The target was UPF0102 protein H0V19_06095 from Actinomycetota.

Target sequence: MTSTTNRLGRAGEELAARHLERAGYTIVARNWRVTLEGLRGELDIVARDGDALVFCEVKTRRGATLGDEPLAAVTGSKQRQLRRLVGLYLAREGAGAAEVRFDVVGVSWPAGGGAADLVHLRGAF

Starting nanobody, numbered sequentially like the target: QVQLVESGGGLVQVGGSLRLSCVVSGSGVGLYLIGWYRQAPGKRREMVADILFGSFIDYAGSVKGRFTISRDNAKKTSYLQMNNVKPEDTGVYYCRLLFRGSYWGQGTQVTVSS

The predicted pose of the binder on its target:
Amino acid sequence: MTSTTNRLGRAGEELAARHLERAGYTIVARNWRVTLEGLRGELDIVARDGDALVFCEVKTRRGATLGDEPLAAVTGSKQRQLRRLVGLYLAREGAGAAEVRFDVVGVSWPAGGGAADLVHLRGAF
Amino acid sequence: QVQLVESGGGLVQVGGSLRLSCVVSGSGVGLYLIGWYRQAPGKRREMVADILFGSFIDYAGSVKGRFTISRDNAKKTSYLQMNNVKPEDTGVYYCRLLFRGSYWGQGTQVTVSS
Repeated sequence: MTSTTNRLGRAGEELAARHLERAGYTIVARNWRVTLEGLRGELDIVARDGDALVFCEVKTRRGATLGDEPLAAVTGSKQRQLRRLVGLYLAREGAGAAEVRFDVVGVSWPAGGGAADLVHLRGAF
Repeated sequence: QVQLVESGGGLVQVGGSLRLSCVVSGSGVGLYLIGWYRQAPGKRREMVADILFGSFIDYAGSVKGRFTISRDNAKKTSYLQMNNVKPEDTGVYYCRLLFRGSYWGQGTQVTVSS
């Protein structure tokens, strides 16, 4: 997709990061990428919430309010990919989380501009 | 230096059973991201069963209900129990570990006789 879509995605991720910090999380990593034989992907935000290491997927939408639509479930395929990436993250960056949790933050950009809506699902899967 | 060694392959009759083993060696290696793949002659390597983070297990549709993946972390070993085998299960079976990188074994041949 075009550079406009990339800008909205980056802005949405920034809003998600700020939201997590205001909620008391500590950001550990962002846009952690893997390009391995047969495994390619990205962890959007890695953060600590107390003793939990939280992997937060950020979903950005244009033209829809999140209040009118439930935050779409992360697909089974994407969940499996994320679990592979998390396993590799733990191996490379160190084990030692007492708890691992997956959060989802949805960011919706209204058509024609204006303030984004944000929804945060703790332990989404 | 991570090494994976498969064993247990061989000839098995249609409807029979076979148990494959994959022994993993290497300092500091955990087994929670280990899986089994297979390659039939002339075909691409395909996932058979994966153990993912959180002990979530993913099976290929063609083997679900017939194959069971397991692991013994103390022995650093993964197992693939193959039950009710079919001719289409013939191929070279590889184990794969995701640990800092992607590691494969050399493979073990399974041949299902019709």

Every structure and binding outcome described here came from computation, not from experiment.

## Candidate 1

Asp50Trp + Arg100Glu underperformed the starting nanobody in silico by a wide margin, yielding no reliable pose. In CDR2, Asp50 had formed a salt bridge with target Arg84, which tryptophan cannot do. In CDR3, Arg100 had rested against target Ala91 and Arg92, with a backbone hydrogen bond to the latter. Either substitution could have been responsible, and the starting design remained the parent sequence.

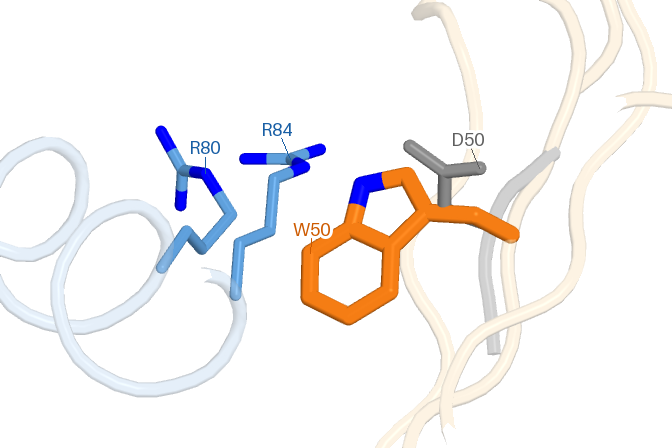
Asp50Trp near target Arg80 and Arg84, overlaid on the parent's pose, with the old side chain gray, the new one orange and target residues blue. Here and below, any dashes link polar atoms that lie close in one sampled model; the discussion ignores those that don't recur across predictions.

## Candidate 2

Phe53Tyr + Phe56Leu + Arg96Asp was predicted to be strongly deleterious, and the complex could not be modelled with confidence. CDR2 residue Phe53 had lain against target Arg83, Val86, Leu90 and Val100, a mostly nonpolar patch, while Phe56 covered target Arg80 and Arg83. In CDR3, Arg96 had hydrogen-bonded to the backbone of target Glu37. Aspartate, shorter and oppositely charged, was unlikely to reproduce that bond, though its effect was not isolated.

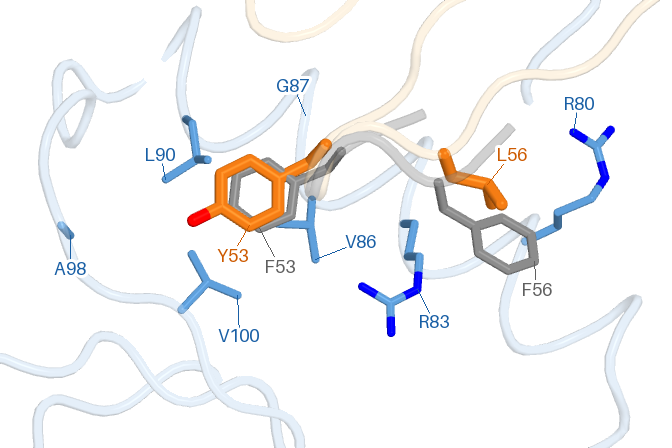
Phe53Tyr + Phe56Leu, with target residues including Arg80, Arg83, Val86, Leu90 and Val100.

## Candidate 3

Phe53Asn + Phe56Leu greatly outperformed the parent sequence in silico and replaced it. The pose shifted. Asn53 kept phenylalanine's contacts with target Leu90 and Val100 and hydrogen-bonded to the backbone of target Ala97. Leu56 took over the backbone hydrogen bond to target Arg83 from position 53 and reached the hydrophobic strand residues Val100 and Phe102 of the target.

Elsewhere, binder Tyr32 gained target Leu90 and Ala91, and framework Met47 met target Arg80, although binder Asp50 lost its salt bridge to target Arg84. The smaller side chains may have let CDR2 settle between helix and strand. Phe56Leu had also appeared in candidate 2, so it did not guarantee a gain.

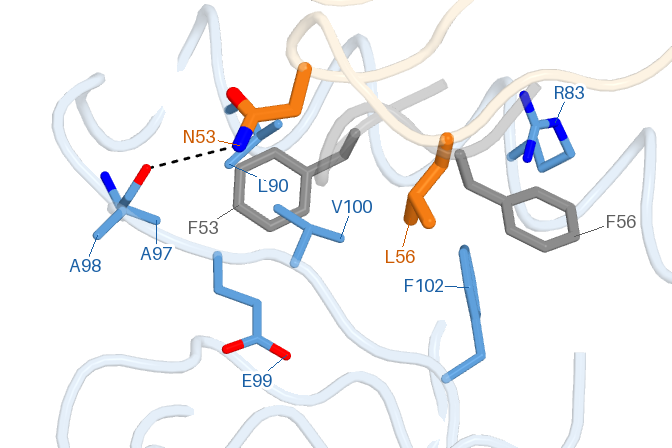
Phe53Asn + Phe56Leu near target Arg83, Leu90, Ala97, Val100 and Phe102, with the old binder overlaid on the new pose.

## Candidate 4

Arg96His + Leu98Glu + Gly101Ala, all in CDR3, was predicted to be beneficial and became the parent sequence. Arg96 had placed a positive charge near target Arg84, whereas the largely neutral His96 packed against it. Leu98 had touched target Leu88; Glu98 instead contacted target Arg84 and Gly87 and formed a salt bridge with the arginine. Binder Ser102 also gained a hydrogen bond to target Arg84.

Ala101, like the glycine before it, only grazed target Leu36 and Leu88. Exchanging repulsion for attraction around target Arg84 was the likeliest explanation, though no substitution was tested alone.

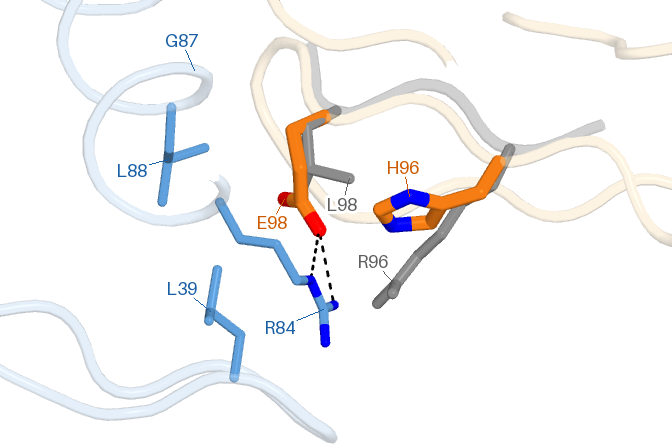
Leu98Glu + Arg96His, with target Leu39, Arg84, Gly87 and Leu88.

## Candidate 5

Asp58Glu + His96Thr markedly underperformed the new parent sequence in silico. In CDR2, Glu58 lay against target Arg83 just as aspartate had. Thr96, however, made no lasting target contact, and binder Glu98 lost its salt bridge to target Arg84. New contacts from binder Phe99 to target Gly87 and Leu88 evidently did not compensate. Histidine may have helped hold the arginine beside its acidic partner.

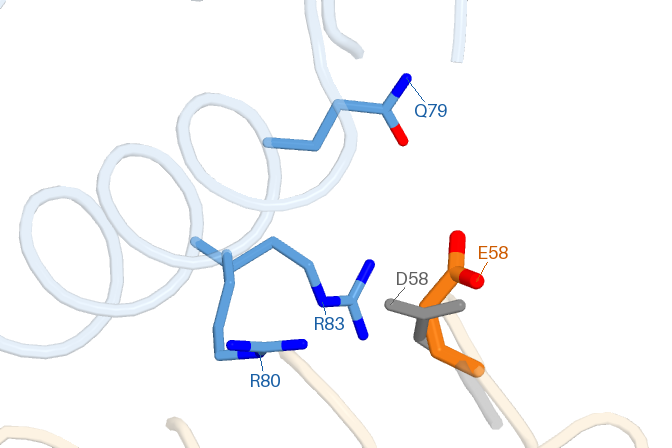
Asp58Glu, with target Gln79, Arg80 and Arg83.

## Candidate 6

Leu33Glu + Leu56Lys was predicted to be highly deleterious, leaving no dependable pose. Leu33, in CDR1, had packed against target Arg84, and Leu56 against target Val100 and Phe102. Both nonpolar side chains became charged. Lysine looked poorly suited to that hydrophobic surface, especially with target Arg83 nearby.

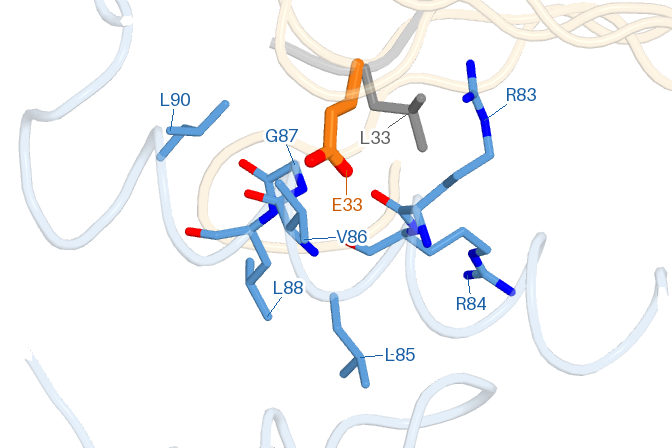
Leu33Glu overlaid on the parent's pose, beside target residues including Arg83, Arg84 and Gly87.

## Candidate 7

With Phe99Ile + Ser102Val, the nanobody substantially underperformed in silico. Ile99 preserved the CDR3 contact with target Ala91. Val102 touched target Leu39 but lacked the hydroxyl with which serine could hydrogen-bond to target Arg84, and binder Glu98 lost contact with target Gly87. The polar bond may have been worth more than the added hydrophobic contact.

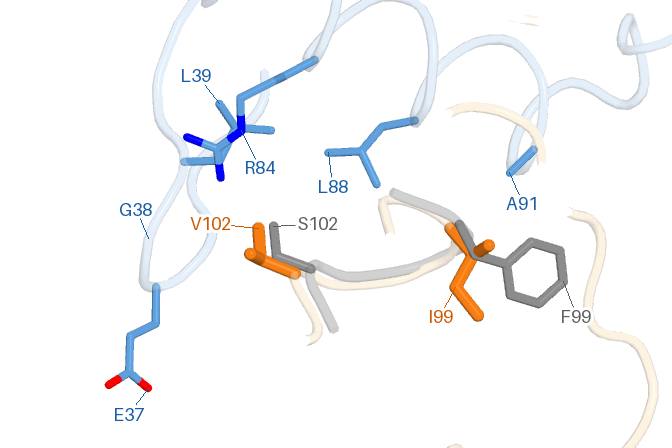
Ser102Val + Phe99Ile, with target residues including Leu39, Arg84 and Ala91.

## Candidate 8

Leu33Lys + Ile51Gly + Leu52Ile fell far below the parent sequence in silico, with no trustworthy pose. Lysine put a positive charge where Leu33 had met target Arg84. In CDR2, Ile51 had only brushed target Arg83, but glycine could have loosened the loop. Leu52 had fitted against target Arg83, Val86 and Phe102, where isoleucine's different branching may have fitted less well.

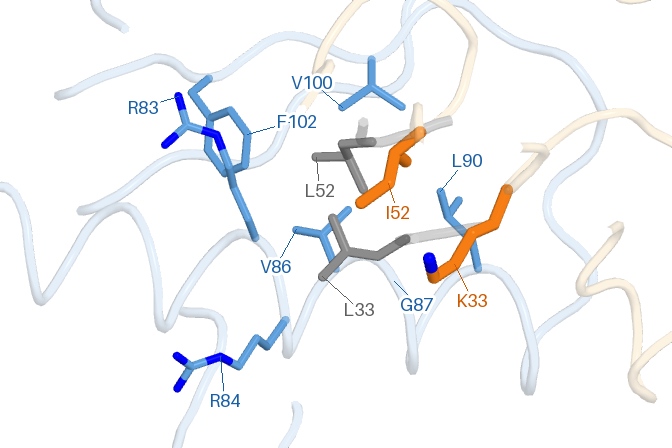
Leu52Ile + Leu33Lys, with target residues including Arg83, Arg84, Val86 and Phe102.

## Candidate 9

Leu33Gln + Asp50Tyr + Leu52Lys was predicted to be severely deleterious. The nanobody adopted a different pose, with Gln33 touching target Leu121 and hydrogen-bonding to the backbone of target Arg122, and Lys52 bonding to that of target Gly123. Tyr50 found no stable partner, whereas Asp50 had formed a salt bridge with target Arg83 in the parent. Losing that charge pair and two leucines probably removed much of what favored the earlier site.

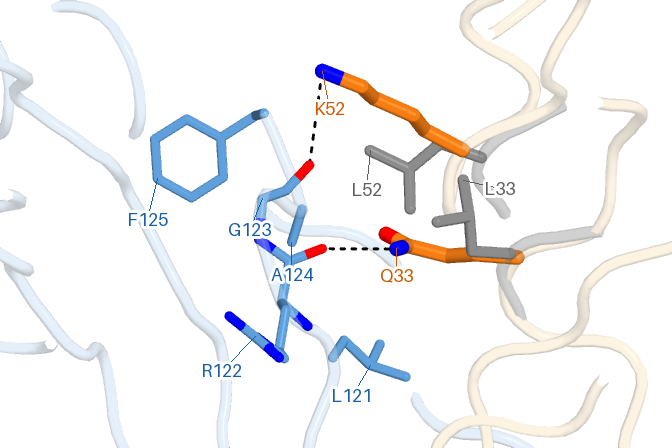
Leu52Lys + Leu33Gln near target Leu121 through Phe125, with the old binder overlaid on the new pose.

## Candidate 10

Ile51Phe + Ile57Leu heavily underperformed in silico, and its placement on the target was uncertain. Both CDR2 isoleucines had made only glancing contact with target Arg83, so the contacts did not explain the result. These residues may instead have supported the shape of the loop.

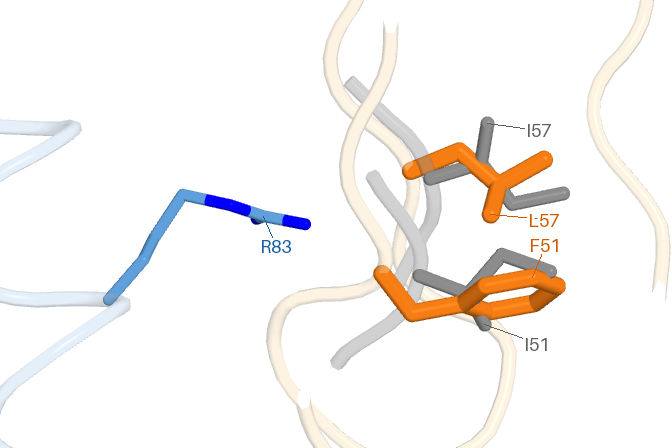
Ile51Phe + Ile57Leu near target Arg83, overlaid on the parent's pose.

## Candidate 11

A strongly deleterious effect was predicted for Leu33Glu + Asn53Leu + Glu98Leu. In a shifted pose, Glu33 touched target Arg84 and Gly87 without forming a salt bridge, while Leu98 touched target Leu39 and Arg84 but gave up glutamate's bridge. Leu53 gained target Val86 and a backbone hydrogen bond to target Arg83, yet lacked the parent's bond from Asn53 to the backbone of target Ala98. Binder Leu52 also left target Val86 and Phe102. Moving the acid from position 98 to 33 apparently did not preserve its role.

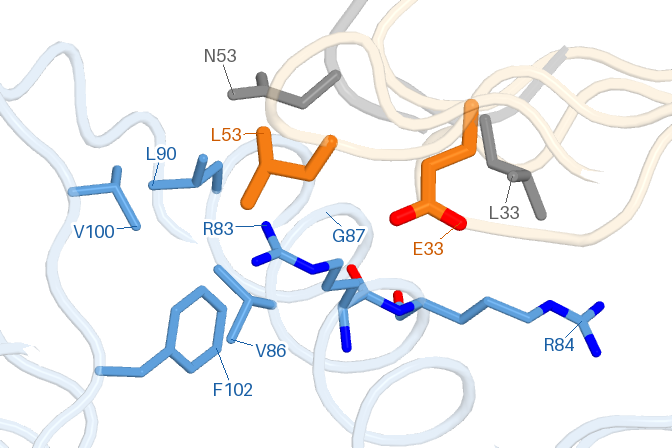
Asn53Leu + Leu33Glu near target Arg83, Arg84, Val86 and Leu90, with the old binder overlaid on the new pose.

## Candidate 12

Leu33Glu + Tyr59Asp + Ser102Trp was predicted to be very deleterious and produced no credible pose. Leu33 and Ser102 had both engaged target Arg84, by packing and hydrogen bonding respectively, and tryptophan may have been too bulky for serine's place. Tyr59, in CDR2, had no persistent target contact, so any effect there was probably indirect.

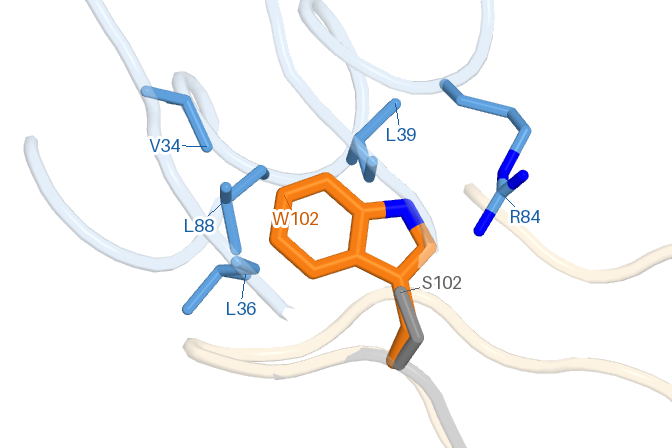
Ser102Trp overlaid on the parent's pose, near target residues including Leu36, Leu39 and Arg84.

## Candidate 13

Leu33Phe + Leu52Phe underperformed sharply in silico, without a well-defined pose. The leucines had sat against the target helix, Leu33 at its Arg84 and Leu52 at its Arg83 and Val86. Phenylalanine kept both positions hydrophobic but added rigid bulk, suggesting that shape mattered at one or both.

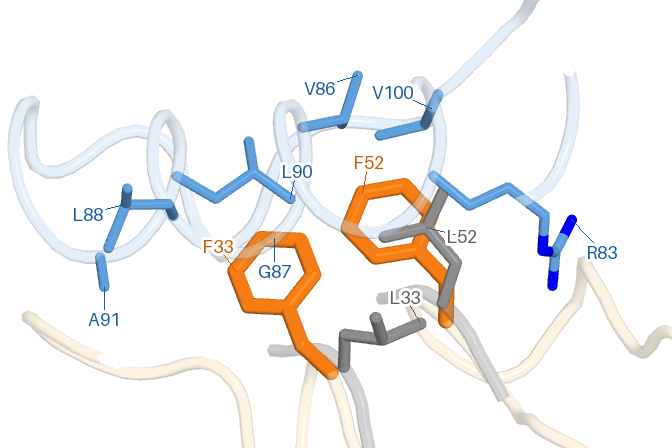
Leu52Phe + Leu33Phe overlaid on the parent's pose, beside target residues including Arg83, Val86 and Gly87.

## Candidate 14

For Ile51Leu + Glu98Pro, the predicted effect was large and deleterious. Leu51 lost isoleucine's marginal contact with target Arg83. Pro98 touched target Leu39 instead of pairing with target Arg84. The pose shifted, and binder Asp50 moved its salt bridge from target Arg83 to Arg84. One acid now served where two had, which may have accounted for the decline, as might proline's constraint on CDR3.

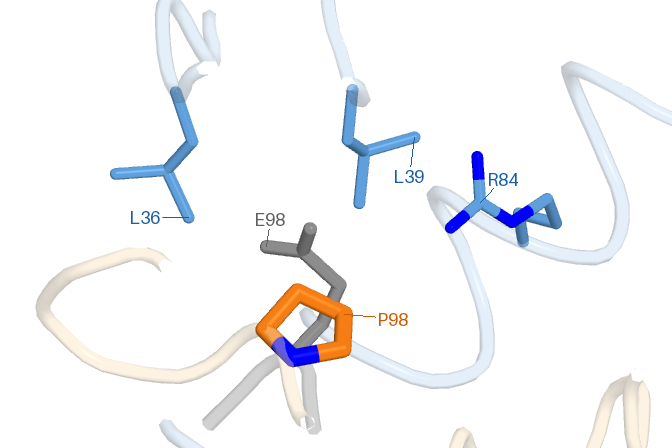
Glu98Pro near target Leu36, Leu39 and Arg84, with the old binder overlaid on the new pose.

## Candidate 15

Asn53Ser + His96Arg + Phe99Ser considerably underperformed the parent sequence in silico. Ser53 kept contact with target Val100 but lost target Leu90 and the hydrogen bond to target Ala98. Arg96 restored the like-charge pairing with target Arg84, and Ser99 scarcely reached target Ala91, on which phenylalanine had rested. Binder Arg100 also lost its backbone bond to target Arg92. Reduced packing and renewed repulsion could both have contributed.

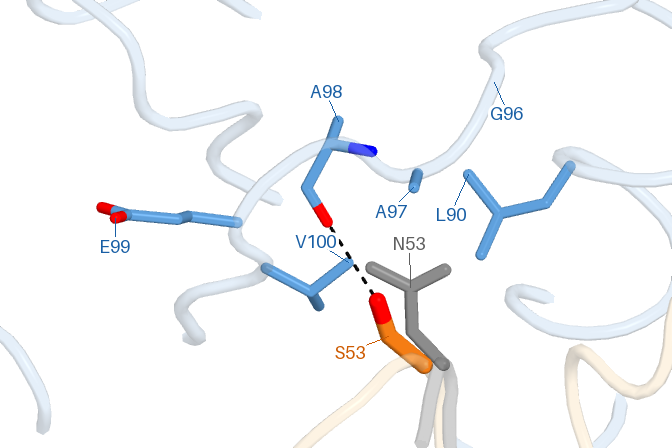
Asn53Ser, with target Leu90 and Gly96 through Val100.

## Candidate 16

Asn53Phe + Leu56Phe + Glu98Leu, which restored three starting residues, was predicted to be strongly deleterious. Phe53 retained target Leu90 and Val100 but not asparagine's hydrogen bond. Phe56 left target Val100 and Phe102 and only skimmed target Arg83. Leu98 touched target Arg84 without a salt bridge, and binder His96 and Ser102 both lost that arginine. This suggested that its three partners worked as a group.

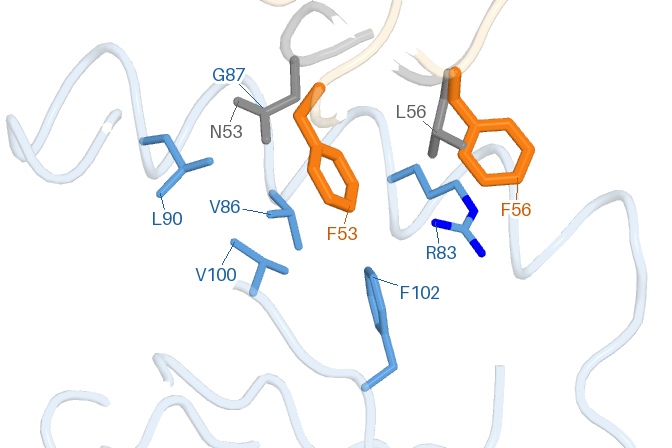
Asn53Phe + Leu56Phe near target Arg83, Leu90, Val100 and Phe102, with the old binder overlaid on the new pose.

## Candidate 17

Tyr32His + Leu52Lys underperformed by a large margin in silico, and no convincing pose emerged. In CDR1, Tyr32 had spanned target Gly87, Leu90, Ala91 and Gly96, a surface that the smaller histidine might cover less well. Lys52 introduced a positive charge where leucine had met target Arg83, Val86 and Phe102, probably an unfavorable setting for it.

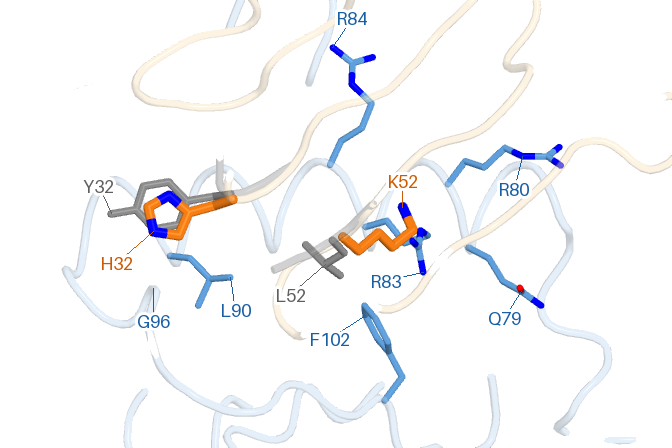
Tyr32His + Leu52Lys overlaid on the parent's pose, near target residues including Arg83, Leu90, Gly96 and Phe102.

## The best design and the target's preferences

Candidate 4 was the best design overall, carrying Phe53Asn + Phe56Leu + Arg96His + Leu98Glu + Gly101Ala. It greatly outperformed the starting nanobody in silico, and its interface was modelled with confidence.

Final sequence: QVQLVESGGGLVQVGGSLRLSCVVSGSGVGLYLIGWYRQAPGKRREMVADILNGSLIDYAGSVKGRFTISRDNAKKTSYLQMNNVKPEDTGVYYCHLEFRASYWGQGTQVTVSS

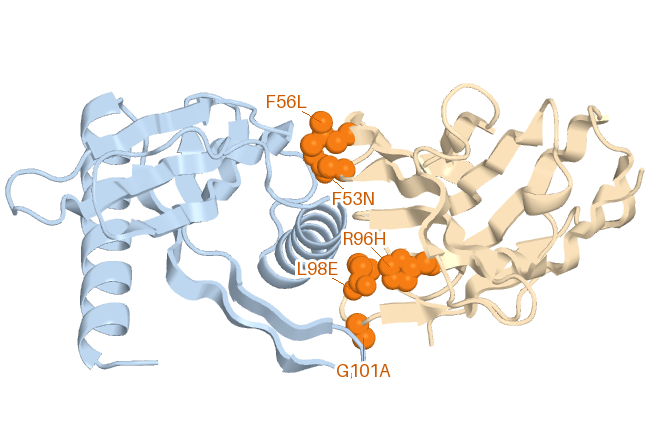
The final complex, with the target pale blue, the binder pale orange and side chains that differ from the start as orange spheres.

The predictions favored an acidic partner for each of two arginines on the target helix: binder Asp50 for target Arg83, and binder Glu98 for target Arg84, supported by His96 and the small, polar Ser102. On the adjoining hydrophobic surface of target Val86, Leu90, Val100 and Phe102, they favored leucines at binder positions 52 and 56, with Asn53 reaching the backbone of the target loop. Binder Leu33 supplied a compact nonpolar contact with target Arg84, while the aromatic Tyr32 and Phe99 covered the helix around target Ala91.

The predictions disfavored positive charge near the two arginines, loss of either acid, charged or aromatic replacements for the three interface leucines, and changes to binder Ile51 despite its slight contact. Because every candidate combined substitutions, these preferences were better supported as a set than position by position.